Designing a minibinder against a DUF2312 domain-containing protein

A phenylalanine on a helix was the only aromatic residue at the binding site, set among leucines, methionines, alanines and a scattering of polar and charged side chains. It belonged to the target, a DUF2312 domain-containing protein from Methylocystaceae. Every structure and binding effect described here was predicted by computation, and none was measured.

The target sequence, possibly one domain of the protein: MGPDDRSFLEQMATTLDASIRELESDAEHLSADIGEERVAELRAFFRRELEPIDLEEIRGTLDFDDRRLLSLWVRLERNRARRVAAGRKTMALDAGREDIDVSAYDKSKKT

The starting minibinder, 63 residues long: PSEKEQKELSDLAPFAIDFGKDYGPKNPEAREMTKSYLKSLLKKIEDPEVRKKIREMLAFLSQ

Predicted starting complex, target first:
Amino acid sequence: MGPDDRSFLEQMATTLDASIRELESDAEHLSADIGEERVAELRAFFRRELEPIDLEEIRGTLDFDDRRLLSLWVRLERNRARRVAAGRKTMALDAGREDIDVSAYDKSKKT
Amino acid sequence: PSEKEQKELSDLAPFAIDFGKDYGPKNPEAREMTKSYLKSLLKKIEDPEVRKKIREMLAFLSQ
């Protein structure tokens, strides 16, 4: 079996889509167990949308479930980034294979 | 392959290696698909550092 670049990217995307759905489901269930208020704190912590002293306070209070939820969000972020990148690389390969008329590609963007 | 094609393939190689490292050990279908693709890249890529990393990942996935 020797899939071309596009076939590999498509199969990779299928694998990533399944993984993302599983991780989203796991994160949703765990969020319900943790509770809405704490999940909001963890989200702000994850995005580093807090002052350094507040980040340290939350870091010091993380329990097992908090750490597991943060880990699921890390994996989701990575797999979503891989999924976006796979789509962009597929588009770049298609453009390279059909790069006869680039102006046709930009028609809708010129106004 | 052209210089443009070499850059495109060299960008794909780390992406395929990263996927293989994460999904290859526990997913036989992903493992074999990635091995097959990395072998095809090895036929095209000229950069010796990229070729070395591909060979290392192929060995990892074959154990």

The binder met the target with two helices. On helix 1, Leu12, Phe15, Ala16, Phe19 and Tyr23 formed a largely nonpolar stripe, beside which Asp18 and Asp22 paired with target Arg82. From helix 2, Met33 and Tyr37 reached the target's phenylalanine, Phe8. Each mutant was made from the best design so far, called the parent, and compared with it.

Y37M ranked far lower than the parent. On binder helix 2, Tyr37 had lain against target Asp4, Asp5 and Phe8 and formed a hydrogen bond to Asp5. Methionine offered neither a ring nor a hydroxyl, which probably mattered, although the mutant could not be placed on the target reliably enough to read new contacts.

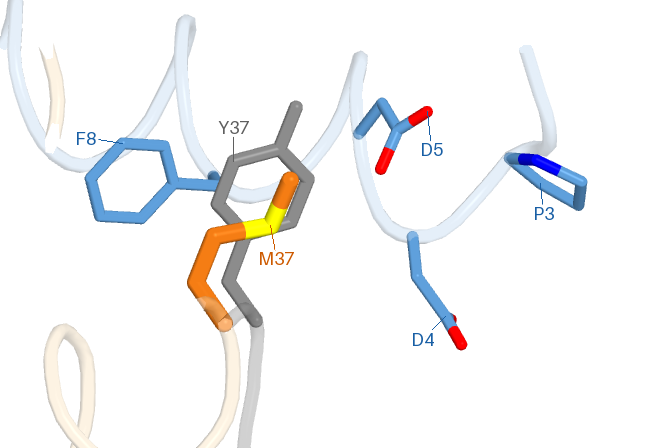
Y37M near target Asp4, Asp5 and Phe8, with the old side chain in gray, the new one in orange and the target's residues in blue. Only one of the repeated predictions is pictured each time, with dashes for its possible hydrogen bonds; the text counts only contacts that most of the models share.

T34W was far inferior by the score. Thr34, also on binder helix 2, had only grazed target Phe8, and with tryptophan there no dependable complex was predicted. A light contact was no guarantee of spare room, and the large indole may have crowded the interface.

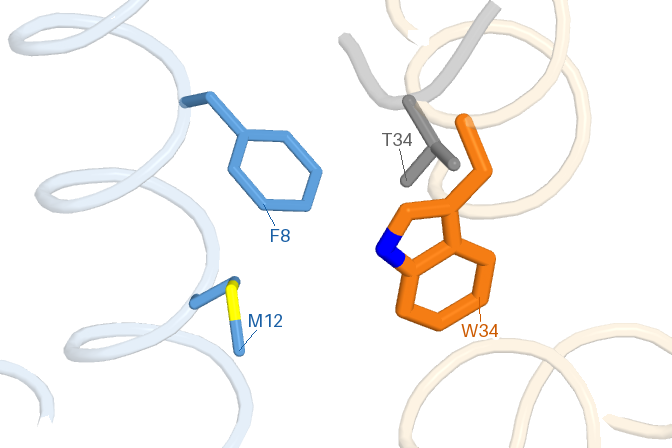
T34W beside target Phe8 and Met12.

With E8V, the design ranked higher and became the new parent. Glu8 on binder helix 1 had made no lasting contact with the target, whereas valine settled against target Met1. Binder Leu12 gave up its contact with target Leu93, but the new nonpolar pairing at the edge of the site apparently outweighed that loss.

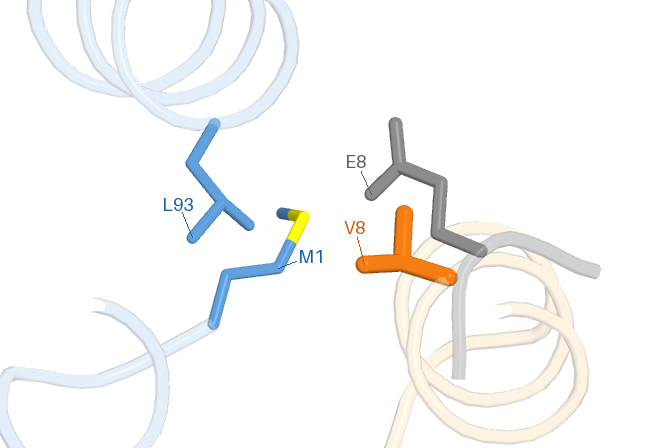
E8V with target Met1 and Leu93.

The mutant F15L+F19Y ranked far lower. Binder Phe15 had nestled among target Leu9, Met12, Arg82, Ala85, Ala86 and Lys89, and of these the smaller leucine retained only Lys89. Binder Tyr19 kept target Phe8, Met12 and Thr15 and added a hydrogen bond to Thr15, but no longer reached Leu16. The poorly filled pocket was a plausible cause, though the two edits could not be separated.

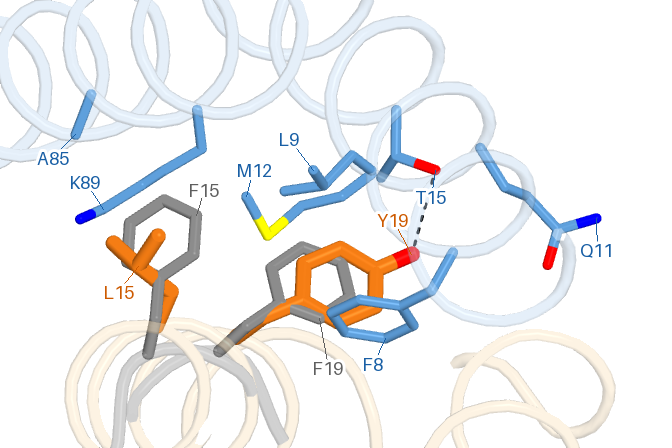
F15L+F19Y among target Phe8, Leu9, Met12, Thr15, Ala85 and Lys89.

L9A+M33P was inferior to the parent by the score. Binder Leu9 had merely brushed target Asp5, and alanine held no contact. Proline at binder position 33 kept target Gln11 but lost Phe8, while binder Phe19 slipped off target Leu16. New contacts, including salt bridges from binder Asp22 and Lys44 to target Arg78 and Asp5 respectively, did not compensate. Proline, lacking a backbone amide hydrogen, may also have disturbed helix 2.

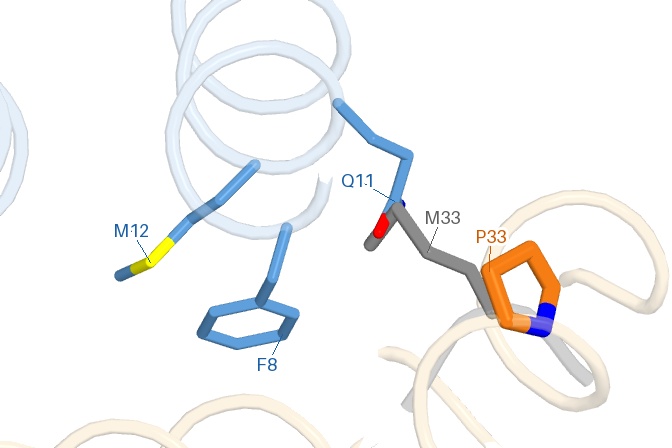
M33P next to target Phe8, Gln11 and Met12.

L12Y+Y37A ranked far below the parent. Binder Leu12 had rested on target Asp5, Leu9 and Lys89, but the mutant's position was too uncertain to show what tyrosine did there. Alanine removed the ring and hydroxyl that binder Tyr37 had presented to target Phe8 and Asp5. Judging from Y37M, that loss alone might have been enough.

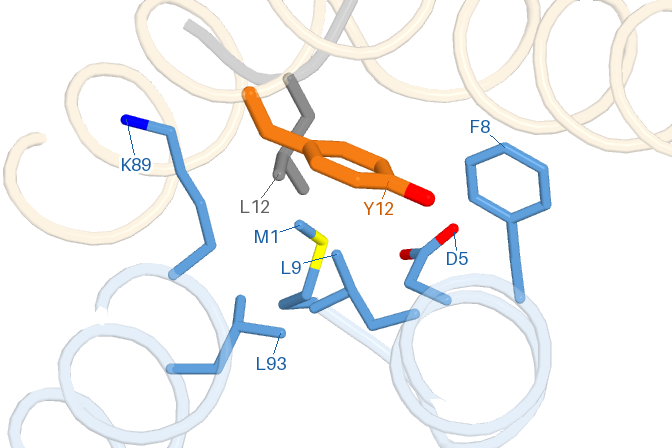
L12Y amid target Met1, Asp5, Leu9 and Lys89.

For F19H+Y37F, the result was far inferior by the score. Binder His19 gained a hydrogen bond to target Gln11 but lost Leu16. Binder Phe37 still touched target Asp5 and Phe8, without the Asp4 contact or the hydrogen bond to Asp5, and other contacts shifted along helix 1. Both positions had remained aromatic, suggesting that at least one needed more than just a ring.

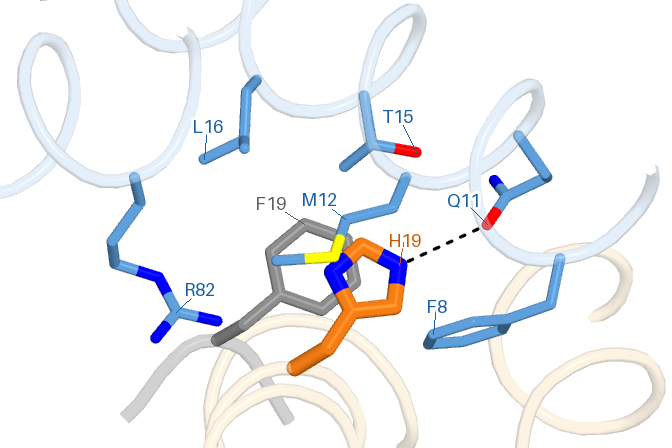
F19H with target Phe8, Gln11, Met12, Thr15 and Leu16.

L12Y+Y23V ranked much lower. Binder Tyr12 kept the leucine's partners and added target Met1, which binder Leu9 now touched as well. Binder Tyr23 had covered target Thr15, Leu16 and Ser19 and formed hydrogen bonds to Ser19 and Asn79, and the short valine kept none of this. Releasing that end of helix 1 probably cost more than was gained near target Met1.

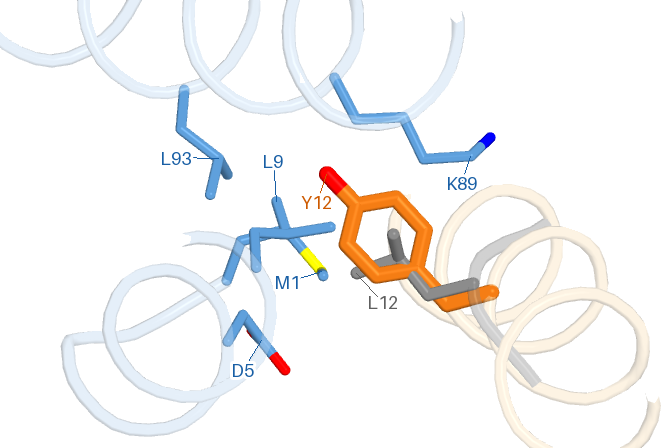
L12Y beside target Met1, Asp5, Leu9, Lys89 and Leu93.

D22E+Y23H ranked about level with the parent, which was retained. Binder Glu22 preserved both the packing and the salt bridge with target Arg82. Binder His23 held on to target Leu16 and the hydrogen bond to Asn79 while giving up Thr15 and Ser19, and binder Phe19 lost target Phe8. An acid paired with a hydrogen-bonding ring seemed to preserve what mattered most here.

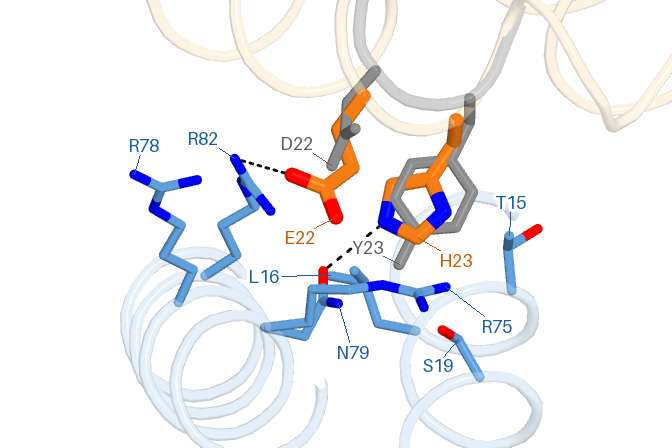
D22E+Y23H facing target Thr15, Leu16, Ser19, Asn79 and Arg82.

By the score, D22W+T34W was greatly inferior. No trustworthy arrangement of the two proteins emerged. Tryptophan could not replace the charge that binder Asp22 had offered target Arg82, but T34W had already been very damaging alone, so this mutant said little about position 22.

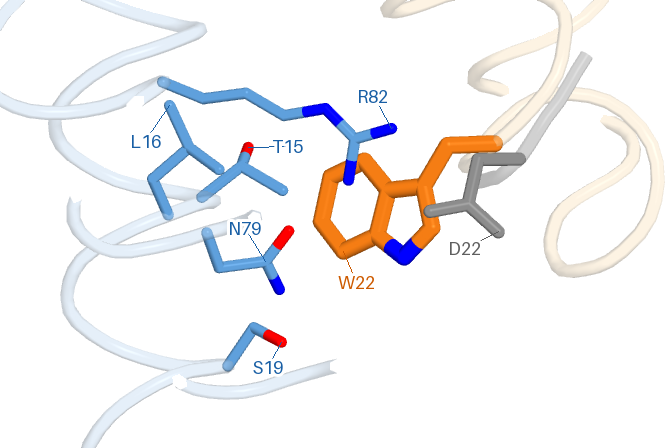
D22W near target Leu16, Ser19, Asn79 and Arg82.

The pair A16Y+T34L ranked far lower than the parent. Binder Ala16 had sat directly against target Phe8, with binder Thr34 at the fringe of the same ring. Enlarging both may have filled the space that the target's phenylalanine needed, although there was no reliable model of the complex to confirm it.

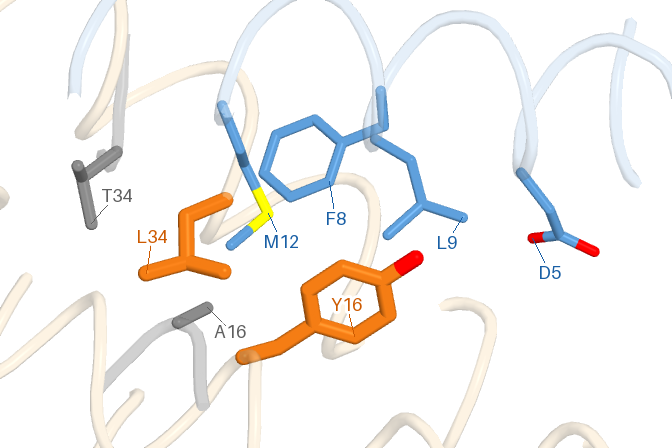
A16Y+T34L with target Asp5, Phe8, Leu9 and Met12.

F15Y was inferior by the score. The binder's new tyrosine kept most of the pocket contacts, losing the packing against target Arg82 while forming hydrogen bonds to the backbone of target Arg82 and Ala86. The contacts alone did not clearly explain the decline. Perhaps taking a hydroxyl out of water and into a snug pocket cost more than those bonds repaid.

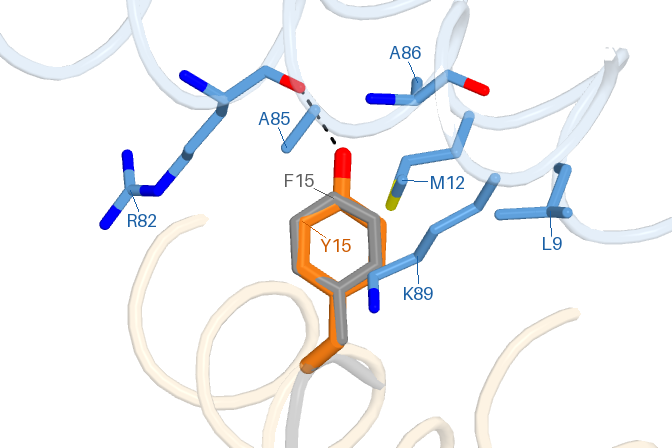
F15Y among target Leu9, Met12, Arg82, Ala85, Ala86 and Lys89.

F19M ranked lower. Methionine at this position on binder helix 1 touched target Met12 and Leu16 but let go of Phe8 and Thr15. Its neighbours rearranged: binder Phe15 traded target Ala85 for Phe8, and binder Met33 traded target Phe8 for Met12. A flexible nonpolar chain apparently could not span the target helix as a broad, flat ring had.

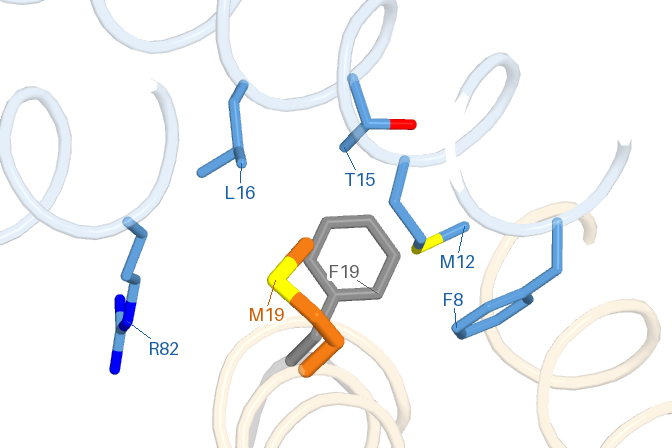
F19M beside target Phe8, Met12, Thr15 and Leu16.

F15L+Y23V proved far inferior by the score. Binder Leu15 retained only target Met12, and binder Val23 had no stable partner, so helix 1 had lost most of the packing of two aromatic residues. Binder Lys26 also came close to target Arg75, where like charges may have added repulsion.

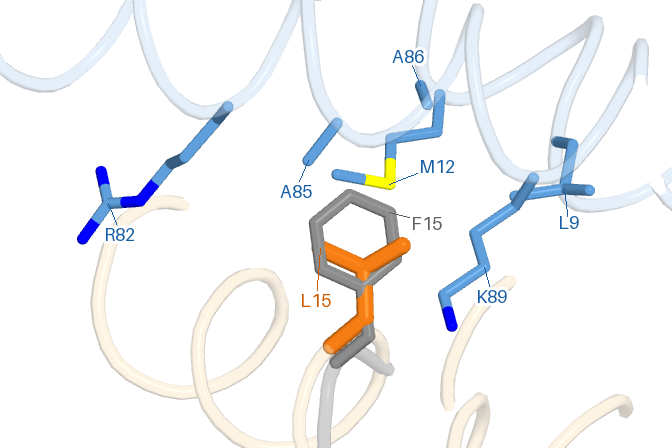
F15L with target Leu9, Met12, Arg82, Ala85, Ala86 and Lys89.

The single edit F15N ranked far lower. Where the binder's phenylalanine had filled the pocket, asparagine made only glancing contact with target Met12 and Lys89. With no second edit involved, this was direct evidence for the importance of position 15. Asparagine was presumably both too short and too polar.

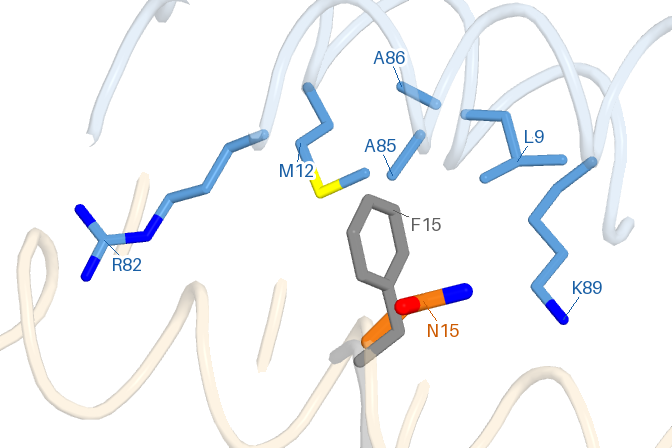
F15N near target Leu9, Met12, Ala85, Ala86 and Lys89.

E5I+F15E was inferior by the score, and by a wide margin. Binder Glu5 had touched target Met1 and formed a hydrogen bond to its backbone, whereas isoleucine met target Gly96. Binder Glu15 made a salt bridge with target Lys89 but abandoned the rest of the pocket. Elsewhere, binder Asp18 lost its salt bridge to target Arg82, and binder Lys44 gained one to target Asp5. Charge pairing seemed a poor substitute for a buried ring, though E5I may have contributed.

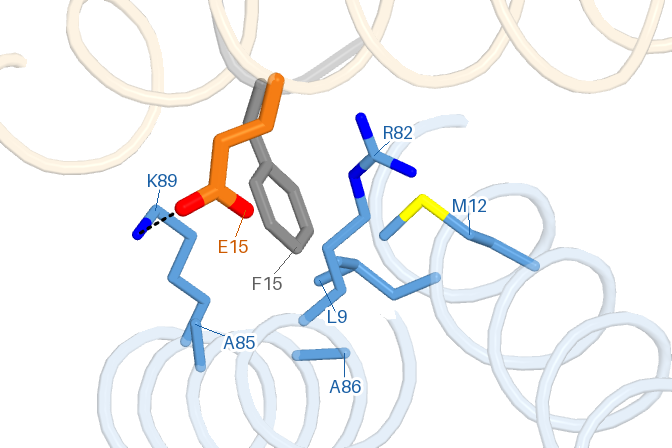
F15E amid target Leu9, Met12, Arg82 and Lys89.

P1S+M33Y was superior by the score and became the parent, with E8V carried along. Neither proline nor serine at the binder's first position engaged the target. Binder Tyr33 kept the methionine's contacts with target Phe8 and Gln11, added Met12, and formed hydrogen bonds to Thr15 and the backbone of Gln11. Binder Thr34 also closed onto target Phe8. These gains made M33Y the likelier cause, although it was never tested alone.

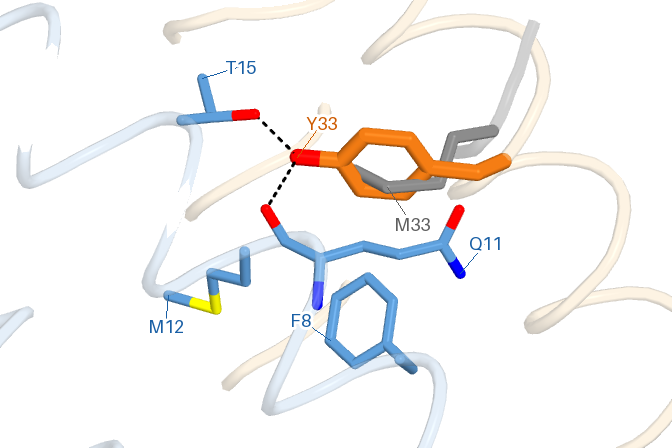
M33Y with target Phe8, Gln11, Met12 and Thr15.

F19I ranked lower than this parent. Binder Ile19 reached target Phe8, Met12 and Leu16 but missed Thr15. Binder Asp22 and Thr34 lost their packing against target Arg82 and Phe8 respectively, and a new hydrogen bond from binder Ser40 to target Asp4 did not make up the difference. As with methionine, hydrophobicity without the ring's shape appeared insufficient.

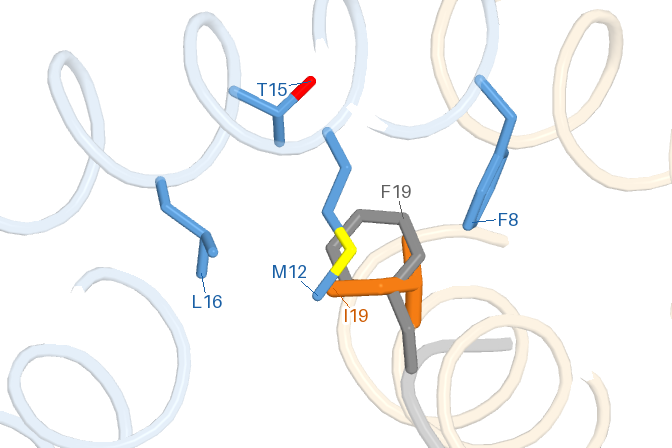
F19I next to target Phe8, Met12, Thr15 and Leu16.

The best design overall carried P1S+E8V+M33Y. It ranked far higher than the starting binder, and its interface was predicted with confidence.

Its sequence: SSEKEQKVLSDLAPFAIDFGKDYGPKNPEAREYTKSYLKSLLKKIEDPEVRKKIREMLAFLSQ

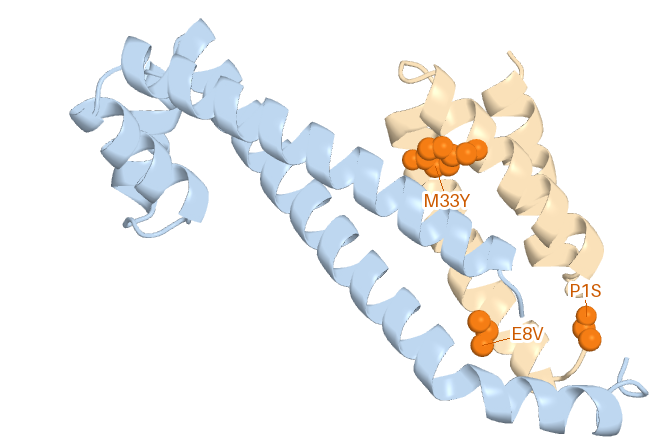
The whole final complex, with the target in pale blue, the binder in pale orange and the side chains changed by P1S+E8V+M33Y as orange spheres.

Taken together, the predictions favored an aromatic binder face spread over two helices. On helix 1, they preferred phenylalanine at position 15, in the pocket lined by target Leu9, Met12, Ala85, Ala86 and Lys89, and at position 19, across target Phe8, Met12, Thr15 and Leu16. Binder position 23 suited a ring able to touch target Leu16 and form a hydrogen bond to Asn79, either tyrosine or, alongside D22E, histidine. On helix 2, the favored design had tyrosines at 33 and 37, each combining contact with target Phe8 with hydrogen bonding nearby. Around this core, it placed a nonpolar valine at binder position 8 against target Met1 and kept acids at binder positions 18 and 22 opposite target Arg82.

The changes to avoid, for predicted binding, were smaller or more polar side chains at binder positions 15 and 19, loss of the tyrosine at 37, and tryptophan at 34. Valine at 23, proline at 33 and added bulk at 12 or 16 were also suspect, though each was seen only in combination. New hydrogen bonds and salt bridges did not rescue mutants that had given up aromatic packing in the core.